The starting design is a 67-residue helical minibinder that lays its second and third helices against a mostly helical patch of its target, a gluconate 2-dehydrogenase subunit 3 family protein from Chloroflexota. Every structure here is computed rather than measured, and so is every verdict on whether binding rises, falls or holds.

The target: MKINSNEIKILYSFFDQIIPSDELMPSATAVISLFDFEKLLLENNKYKISLDQIIYFIKKEPNTRVAGGPSSLSEPQKVEIIKLMEALIPNDLLMFIEIIYLLYYSKKEVHEKIGWNPDEFAEENKMHPFDSSILKNIKKRDPFWREV

The starting binder: LLYEARSEAERELAELKPEVERDGDGDEEGEFILRILARAERFIENADSVEEIRRLRSFLKSFLSER

In silico complex, binder last:
Amino acid sequence: MKINSNEIKILYSFFDQIIPSDELMPSATAVISLFDFEKLLLENNKYKISLDQIIYFIKKEPNTRVAGGPSSLSEPQKVEIIKLMEALIPNDLLMFIEIIYLLYYSKKEVHEKIGWNPDEFAEENKMHPFDSSILKNIKKRDPFWREV
Amino acid sequence: LLYEARSEAERELAELKPEVERDGDGDEEGEFILRILARAERFIENADSVEEIRRLRSFLKSFLSER
């Protein structure tokens, strides 16, 4: 199954339930465009199977079926679908979350809000590779949907 | 009562697994469904409310209805 434009929009519509806005940080869709997501998917085939399974899961969920599609789902309904995915397809959900976090934390706007400055860091460390500390911080963040 | 809801869901799931195994002869969809059913067992075992179990059963009915 190929992921078409409508299916990409379905996945994108769940982004803000993965990273909602708060007083300090923008929501996922405030900094990640649909184009950003589409481009990542065109460049990376390894996500296709997991995303196909997530789309299939979303379309089969009872509230999605009653609504005649996912476009009419409320925010609480989307949160409930994510909770079911965490319970029933956690590895696929983890892949989806990783995509969103990768896109989100690659944005300069987000770097500035978390206090990470590449220029300042480079000044302190002449020849250090940088990437692992960002991943540790991302992995420590509690998922929003568990709190509601 | 939560014990009764859990027991009923467990029986229903035990009946569903063989049917999926017979219909799924190792294809990707069958394997996906079997993974979901295995996770559903753990969900039912760990559920804290009748509402959680009812929602899982509703999802499984909807998920399996179109094959």

The binder's Phe32, Ile36, Phe59 and Phe63 cover a largely hydrophobic surface that includes the target's Tyr56, Phe57, Leu88 and Ile89. Around it, the binder's Arg55 and Glu66 form salt bridges with the target's Glu80 and Lys60, respectively. Each new design adds substitutions to the parent sequence, meaning the best one so far.

Would changing glutamate 66 to glycine and arginine 67 to glutamate help or hurt the interaction? Hurt, the prediction says. Both positions in the binder's tail now make backbone hydrogen bonds to the target's Arg65, but glycine cannot keep the salt bridge to the target's Lys60. The binder's Phe63 also trades the target's Tyr56 for Phe57. A floppier tail may contribute to the loss.

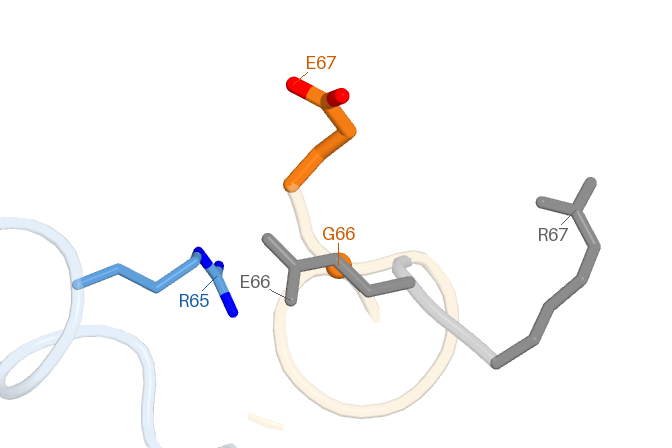
Glutamate 66 to glycine and arginine 67 to glutamate near the target's Arg65, with old side chains gray, new ones orange and target residues blue. The close-ups each come from a single predicted structure, whose polar contacts are dashed; the discussion ignores those that don't recur across predictions.

Does changing isoleucine 36 and serine 62 both to valine do anything to binding? Yes, it is predicted to weaken it. On helix 2, the shorter Val36 keeps the target's Leu88 but no longer reaches Phe57 or Ile89. On helix 3, Val62 rests against the target's Pro62 and Arg65, but lacks the hydroxyl that bonded to the Lys60 backbone. Either loss could matter.

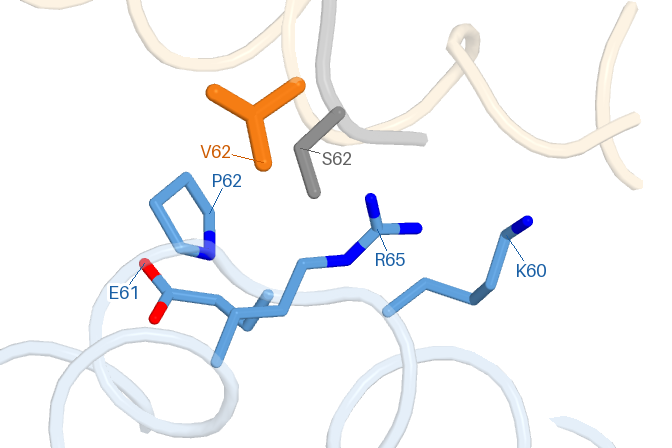
Serine 62 to valine beside the target's Lys60, Glu61, Pro62 and Arg65.

Is a design with arginine 35 to tyrosine and alanine 40 to methionine an improvement over the parent sequence? No, it is a large predicted step backward, with no reliable binding arrangement. The binder's Arg35 normally hydrogen-bonds to the target's Gln53, while its Ala40 just grazes the target's Leu88. Crowding by the bulkier replacements is plausible but unproven.

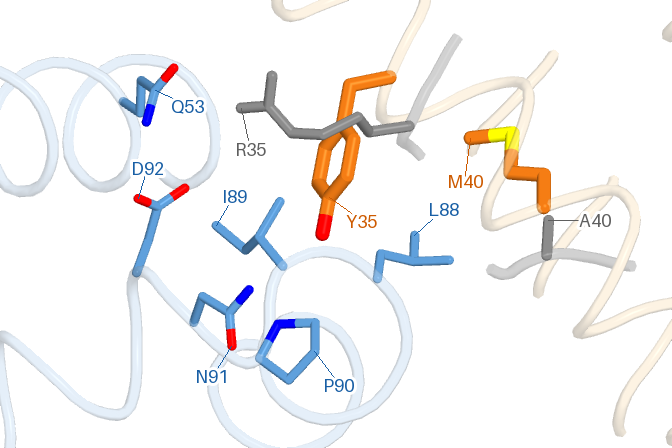
Arginine 35 to tyrosine and alanine 40 to methionine near the target's Gln53, Leu88 and Asp92.

Is binding preserved with phenylalanine 32 to glutamine, arginine 39 to isoleucine, alanine 40 to methionine and phenylalanine 59 to glutamate? No, predicted binding falls sharply, and the complex becomes uncertain. Two rings that cover greasy target surface turn polar, and burying a glutamate near the target's Leu84 and Leu88 is probably costly. The blame cannot be assigned to one substitution, though.

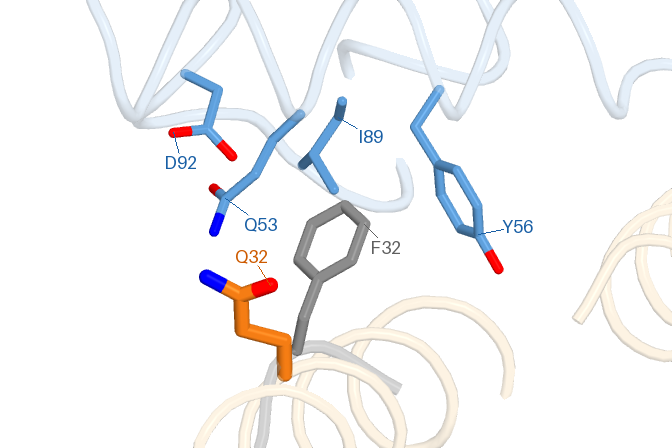
Phenylalanine 32 to glutamine, laid onto the parent's pose, by the target's Gln53, Tyr56, Ile89 and Asp92.

Is a design with arginine 35 to lysine, phenylalanine 59 to valine, glutamate 66 to valine and arginine 67 to aspartate likely to gain or lose affinity? Likely neither; predicted affinity holds. The binder's Lys35 keeps the hydrogen bond to the target's Gln53 and adds a salt bridge to Asp92, while the tail loses its own bridge. Val59 retains only the target's Pro62, but the binder's Phe63 picks up the target's Phe57. Gains may offset losses, and the parent sequence stays.

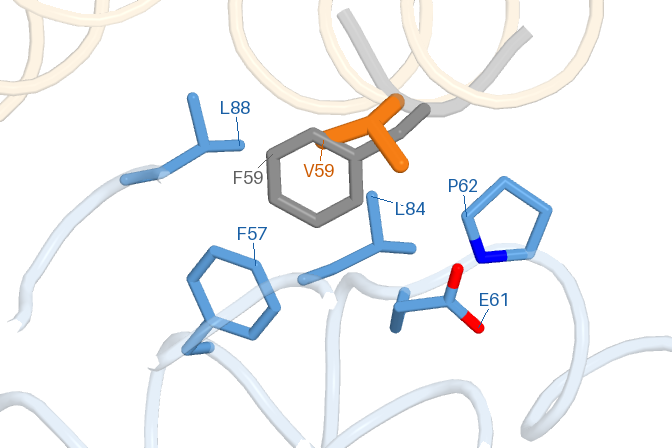
Phenylalanine 59 to valine among the target's Phe57, Glu61, Pro62, Leu84 and Leu88.

Would phenylalanine 32 to tyrosine with isoleucine 36 to threonine help or hurt? Neither, really, in the model. The binder's Tyr32 hydrogen-bonds to the target's Asp92 but leaves Tyr56, which also loses its bond to the binder's Glu29. Thr36 only brushes the target's Leu88 and Ile89, so isoleucine's full reach seems dispensable in this setting.

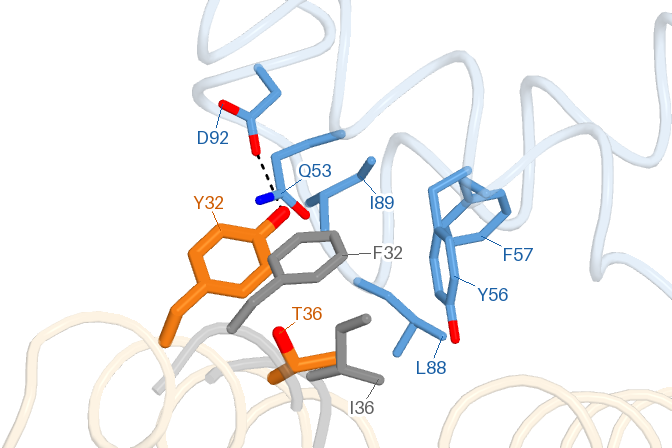
Phenylalanine 32 to tyrosine and isoleucine 36 to threonine near the target's Tyr56, Leu88, Ile89 and Asp92.

Does phenylalanine 32 to tyrosine with glutamate 66 to aspartate change binding at all? Not really; it is computed to be neutral. The binder's Tyr32 again swaps the target's Tyr56 for a hydrogen bond to Asp92, apparently an even trade. Asp66 keeps the tail's negative charge and pairs with both the target's Lys60 and Arg65, without a net benefit to the design.

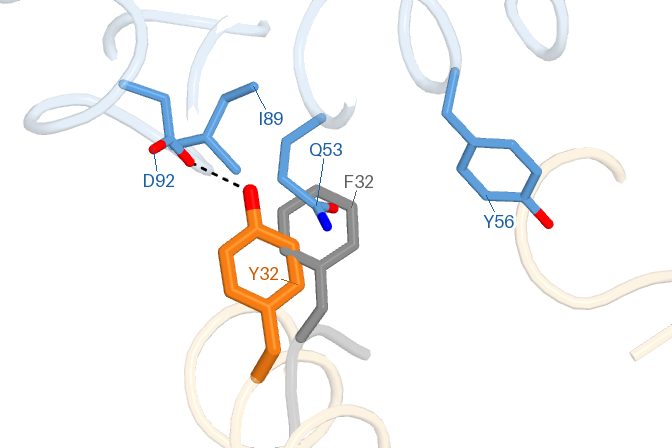
Phenylalanine 32 to tyrosine by the target's Gln53, Tyr56, Ile89 and Asp92.

Does a design with arginine 39 to lysine, aspartate 48 to threonine, phenylalanine 59 to valine and leucine 64 to valine improve on the parent sequence? Yes, it is a predicted improvement, and it becomes the new parent. The binder's Lys39 lies on the target's Leu88 and Pro90 as arginine did, while Thr48 and Val64 make no lasting contact. Val59 covers just the target's Glu61 and Pro62, but the binder's Phe43 and Phe63 now reach the target's Leu84 and Phe57. The smaller residue may let its neighbors settle in, although it brought no gain in its earlier combination.

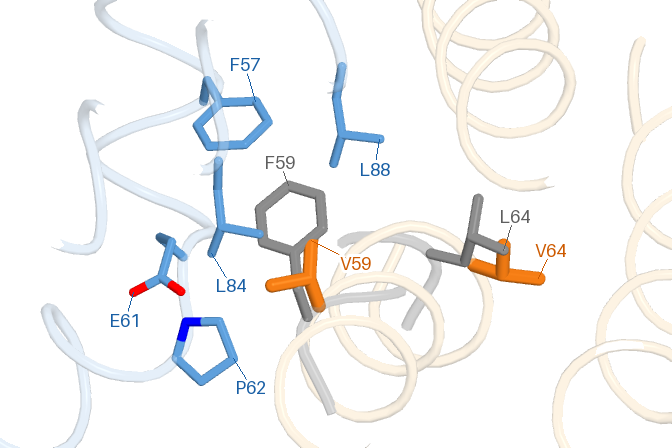
Phenylalanine 59 to valine and leucine 64 to valine, with the target's Phe57, Glu61, Pro62, Leu84 and Leu88.

Is binding preserved with isoleucine 33 to serine, phenylalanine 63 to histidine, glutamate 66 to aspartate and arginine 67 to proline? No, it is predicted to be greatly reduced, with no dependable placement on the target. The binder's Phe63 normally nestles against the target's Tyr56, Phe57 and Lys60, where polar histidine may fit poorly. Ile33 hardly meets the target, but replacing it could unsettle the binder's own fold.

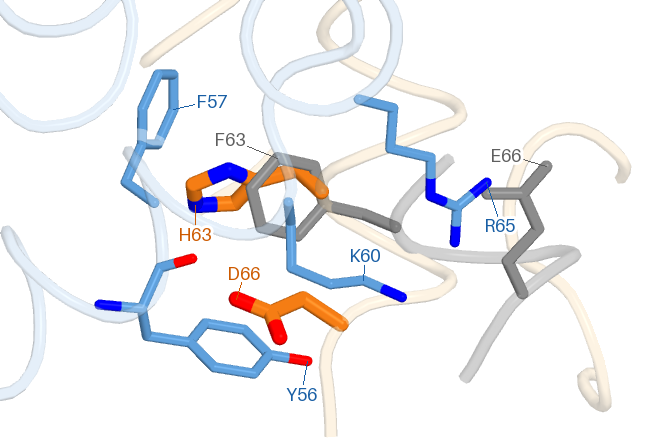
Phenylalanine 63 to histidine and glutamate 66 to aspartate, laid onto the parent's pose, near the target's Tyr56, Phe57, Lys60 and Arg65.

Is a design with phenylalanine 32 to leucine and serine 58 to aspartate likely to gain or lose affinity? Likely to lose it, by prediction. The binder's Leu32 keeps the target's Gln53 and Tyr56 but falls short of Ile89. Asp58 presses more closely on the target's Pro62 than serine did, putting a charge against a nonpolar ring. Either could explain the decline.

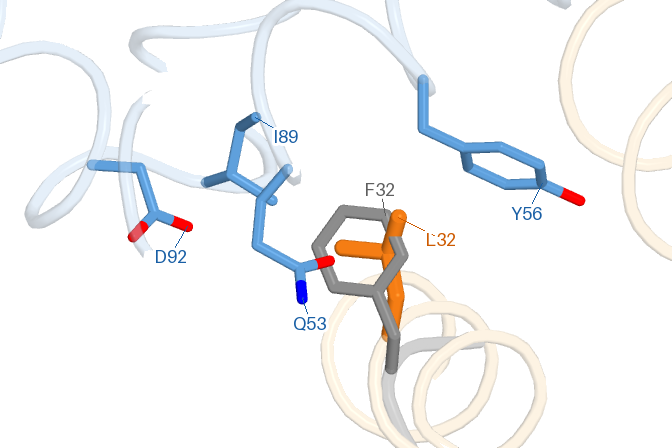
Phenylalanine 32 to leucine by the target's Gln53, Tyr56, Ile89 and Asp92.

Would phenylalanine 32 to glutamine, arginine 35 to asparagine, lysine 39 to valine and phenylalanine 43 to methionine help or hurt? Hurt badly, according to the model, which finds no convincing complex. All of them line the binding face of helix 2. Losing the rings that meet the target's Ile89 and Leu84, along with lysine's long reach to Pro90, probably removes too much nonpolar contact.

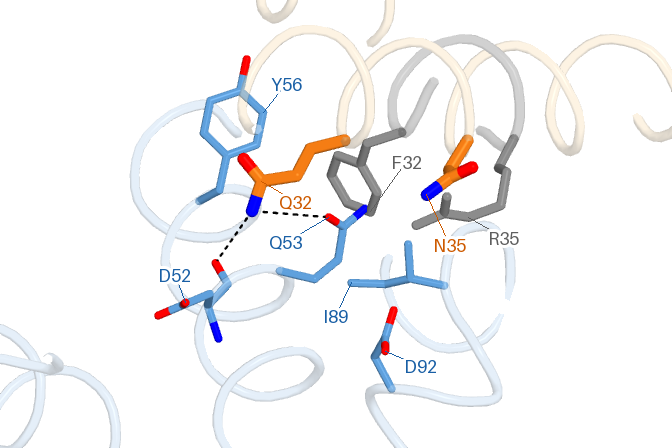
Phenylalanine 32 to glutamine and arginine 35 to asparagine near the target's Gln53, Tyr56, Ile89 and Asp92.

Does changing phenylalanine 32 and phenylalanine 63 both to leucine do anything to binding? Not really; the prediction is neutral, and the parent sequence stays. The binder's Leu32 again misses the target's Ile89. Leu63 holds the target's Tyr56 and Lys60 but gives up Phe57, which the binder's Val59 takes over. A hydrophobic side chain seems sufficient at both sites, which casts suspicion on Asp58 in the earlier leucine design.

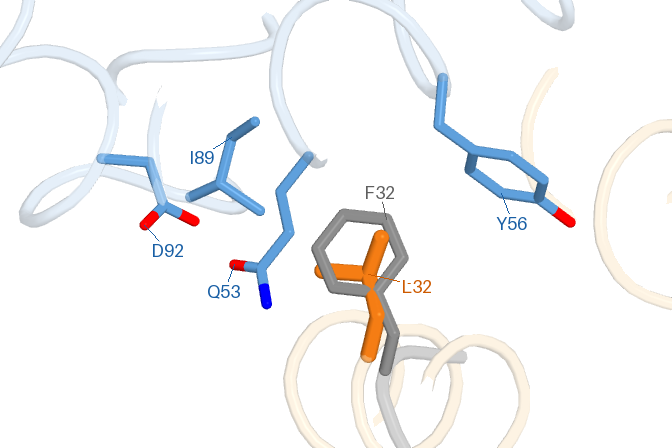
Phenylalanine 32 to leucine, with the target's Gln53, Tyr56, Ile89 and Asp92.

Is a design with phenylalanine 32 to tryptophan and isoleucine 36 to leucine an improvement? No, it is predicted to be far worse, and the binder shifts on the target. Trp32 hydrogen-bonds to the target's Gln53 and lies against Tyr56 and Phe57, while Leu36 scarcely reaches Leu88 and Ile89. The binder's Ser62 loses its hydrogen bonds to the target's Lys60. Since sparse contact at position 36 was tolerated with threonine, the bulky indole is the likelier cause.

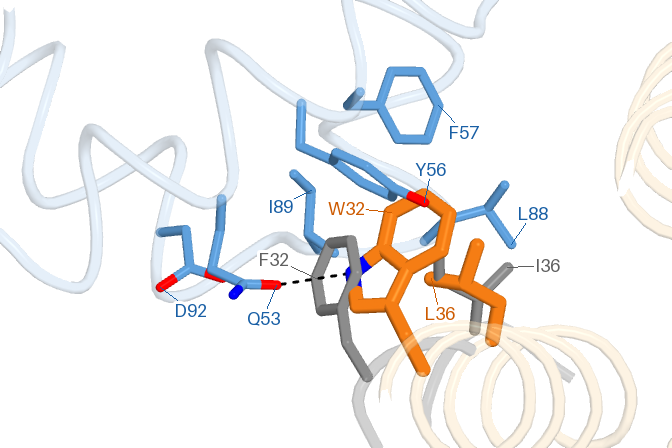
Phenylalanine 32 to tryptophan and isoleucine 36 to leucine among the target's Gln53, Tyr56, Phe57, Leu88 and Ile89.

Is binding preserved with phenylalanine 32 to tyrosine, isoleucine 36 to glutamate, lysine 39 to glutamine and serine 62 to arginine? No, computed binding drops steeply, leaving no trustworthy structure. Tyrosine was tolerated before, so the others look more suspect. The binder's Glu36 would put a charge against the target's Phe57, Leu88 and Ile89, and Arg62 would bring a long, positive side chain close to the target's Lys60 and Arg65.

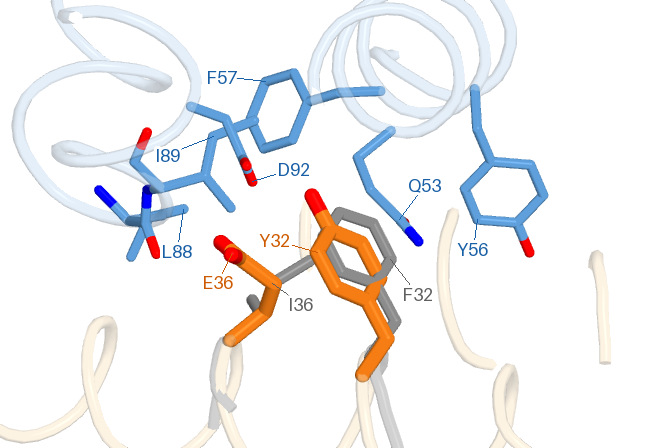
Phenylalanine 32 to tyrosine and isoleucine 36 to glutamate, laid onto the parent's pose, near the target's Phe57, Leu88, Ile89 and Asp92.

Is a design with phenylalanine 63 to tryptophan and glutamate 66 to aspartate likely to gain or lose affinity? Likely to lose a great deal; the model cannot place it with confidence. Aspartate was acceptable in the tail of an earlier design, which points toward tryptophan. It may be too large for the space beside the target's Tyr56, Phe57 and Lys60.

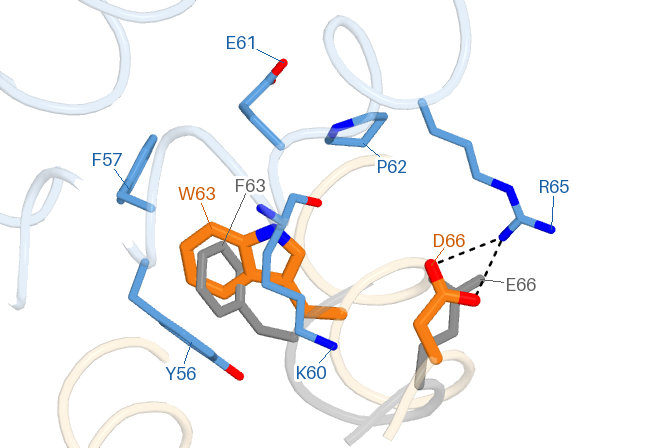
Phenylalanine 63 to tryptophan and glutamate 66 to aspartate by the target's Tyr56, Phe57, Lys60 and Arg65.

Would valine 59 to serine, phenylalanine 63 to tryptophan, glutamate 66 to histidine and arginine 67 to glutamate help or hurt? Hurt severely, by prediction, again with no credible complex. Besides the tryptophan, the design loses valine's nonpolar contact with the target's Pro62 and glutamate's salt bridge, which in this parent goes to the target's Arg65. Shrinking position 59 does not appear to rescue a larger ring at 63.

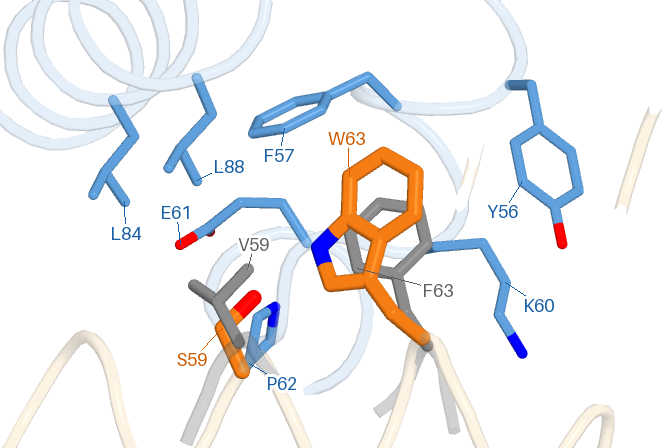
Phenylalanine 63 to tryptophan and valine 59 to serine, laid onto the parent's pose, near the target's Tyr56, Phe57, Lys60 and Pro62.

Does glutamate 29 to glutamine with serine 58 to alanine do anything to binding? Yes, it is predicted to strengthen it, and this design becomes the parent sequence. The binder's Gln29 touches and hydrogen-bonds to the target's Tyr56 just as glutamate did, but without a charge. Ala58 sits against the target's Pro62, which serine only skimmed. Its methyl group suits a proline ring and alanine favors helices, though either substitution may supply the gain.

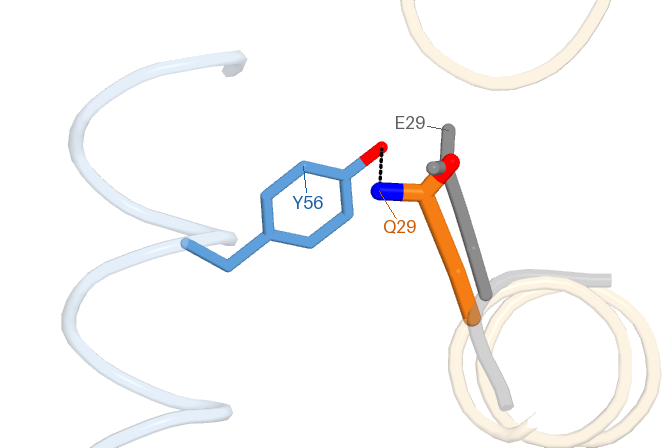
Glutamate 29 to glutamine beside the target's Tyr56.

Is a design with glutamate 28 to threonine, phenylalanine 32 to threonine, arginine 55 to histidine and arginine 67 to tryptophan an improvement? No, it is a big step backward in predicted binding. The binder's Thr32 hydrogen-bonds to the target's Gln53 and touches Tyr56 but loses Ile89. His55 exchanges the salt bridge to the target's Glu80 for hydrogen bonds to Glu61 and Asn63, while Thr28 and Trp67 find no stable partner. The binder's Gln29 and Arg35 also lose their bonds to the target's Tyr56 and Asp92, so the damage seems widespread.

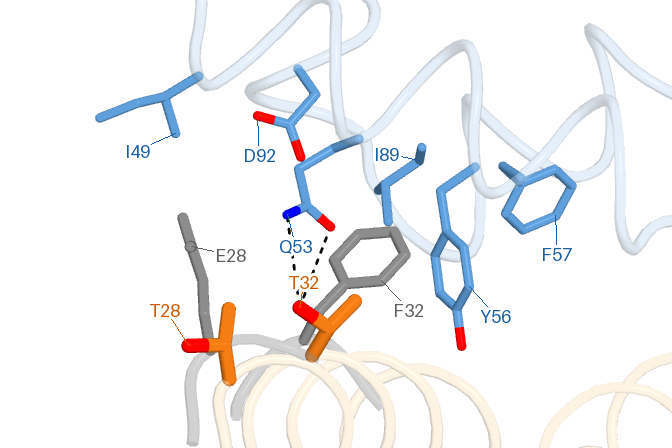
Phenylalanine 32 to threonine and glutamate 28 to threonine near the target's Ile49, Gln53, Tyr56 and Ile89.

The best design therefore carries the substitutions to Gln29, Lys39, Thr48, Ala58, Val59 and Val64. It is predicted to bind far better than the start, with a confidently modelled interface.

Its sequence: LLYEARSEAERELAELKPEVERDGDGDEQGEFILRILAKAERFIENATSVEEIRRLRAVLKSFVSER

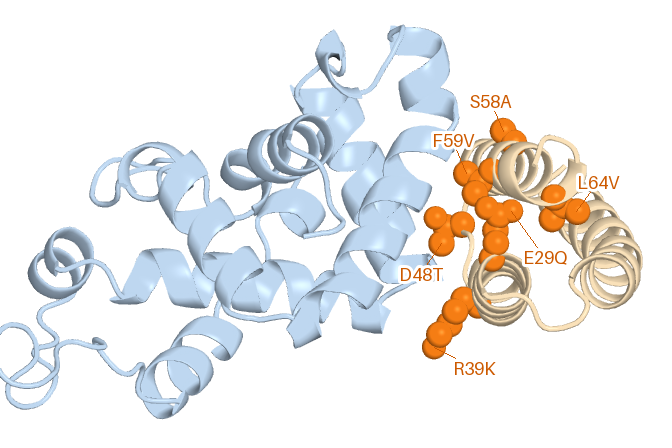
The final complex, with the target pale blue, the binder pale orange and the side chains that differ from the start as orange spheres.

For this target, the predictions favor hydrophobic side chains of moderate size over its Tyr56, Phe57, Leu84, Leu88 and Ile89. On the binder, that means Phe32, Ile36, Phe43, Leu56 and Phe63, with Lys39 stretching to the target's Pro90. Leucine is tolerated at 32 and 63 together, and tyrosine at 32. Facing the target's Pro62, the predictions favor small residues: Ala58, Val59 and a Ser62 that can hydrogen-bond to the target's Lys60.

At the rim, the favored binder offers Gln29 to the target's Tyr56, the positive Arg35 and Arg55 to the target's Asp92 and Glu80, and the negative Glu66 to the target's Arg65, though that last pairing seems negotiable. The things to avoid are tryptophan at binder positions 32 or 63, small or strongly polar replacements for those rings, and acids at 36, 58 or 59. Each was tested only alongside other substitutions, so these are predicted tendencies rather than firm rules.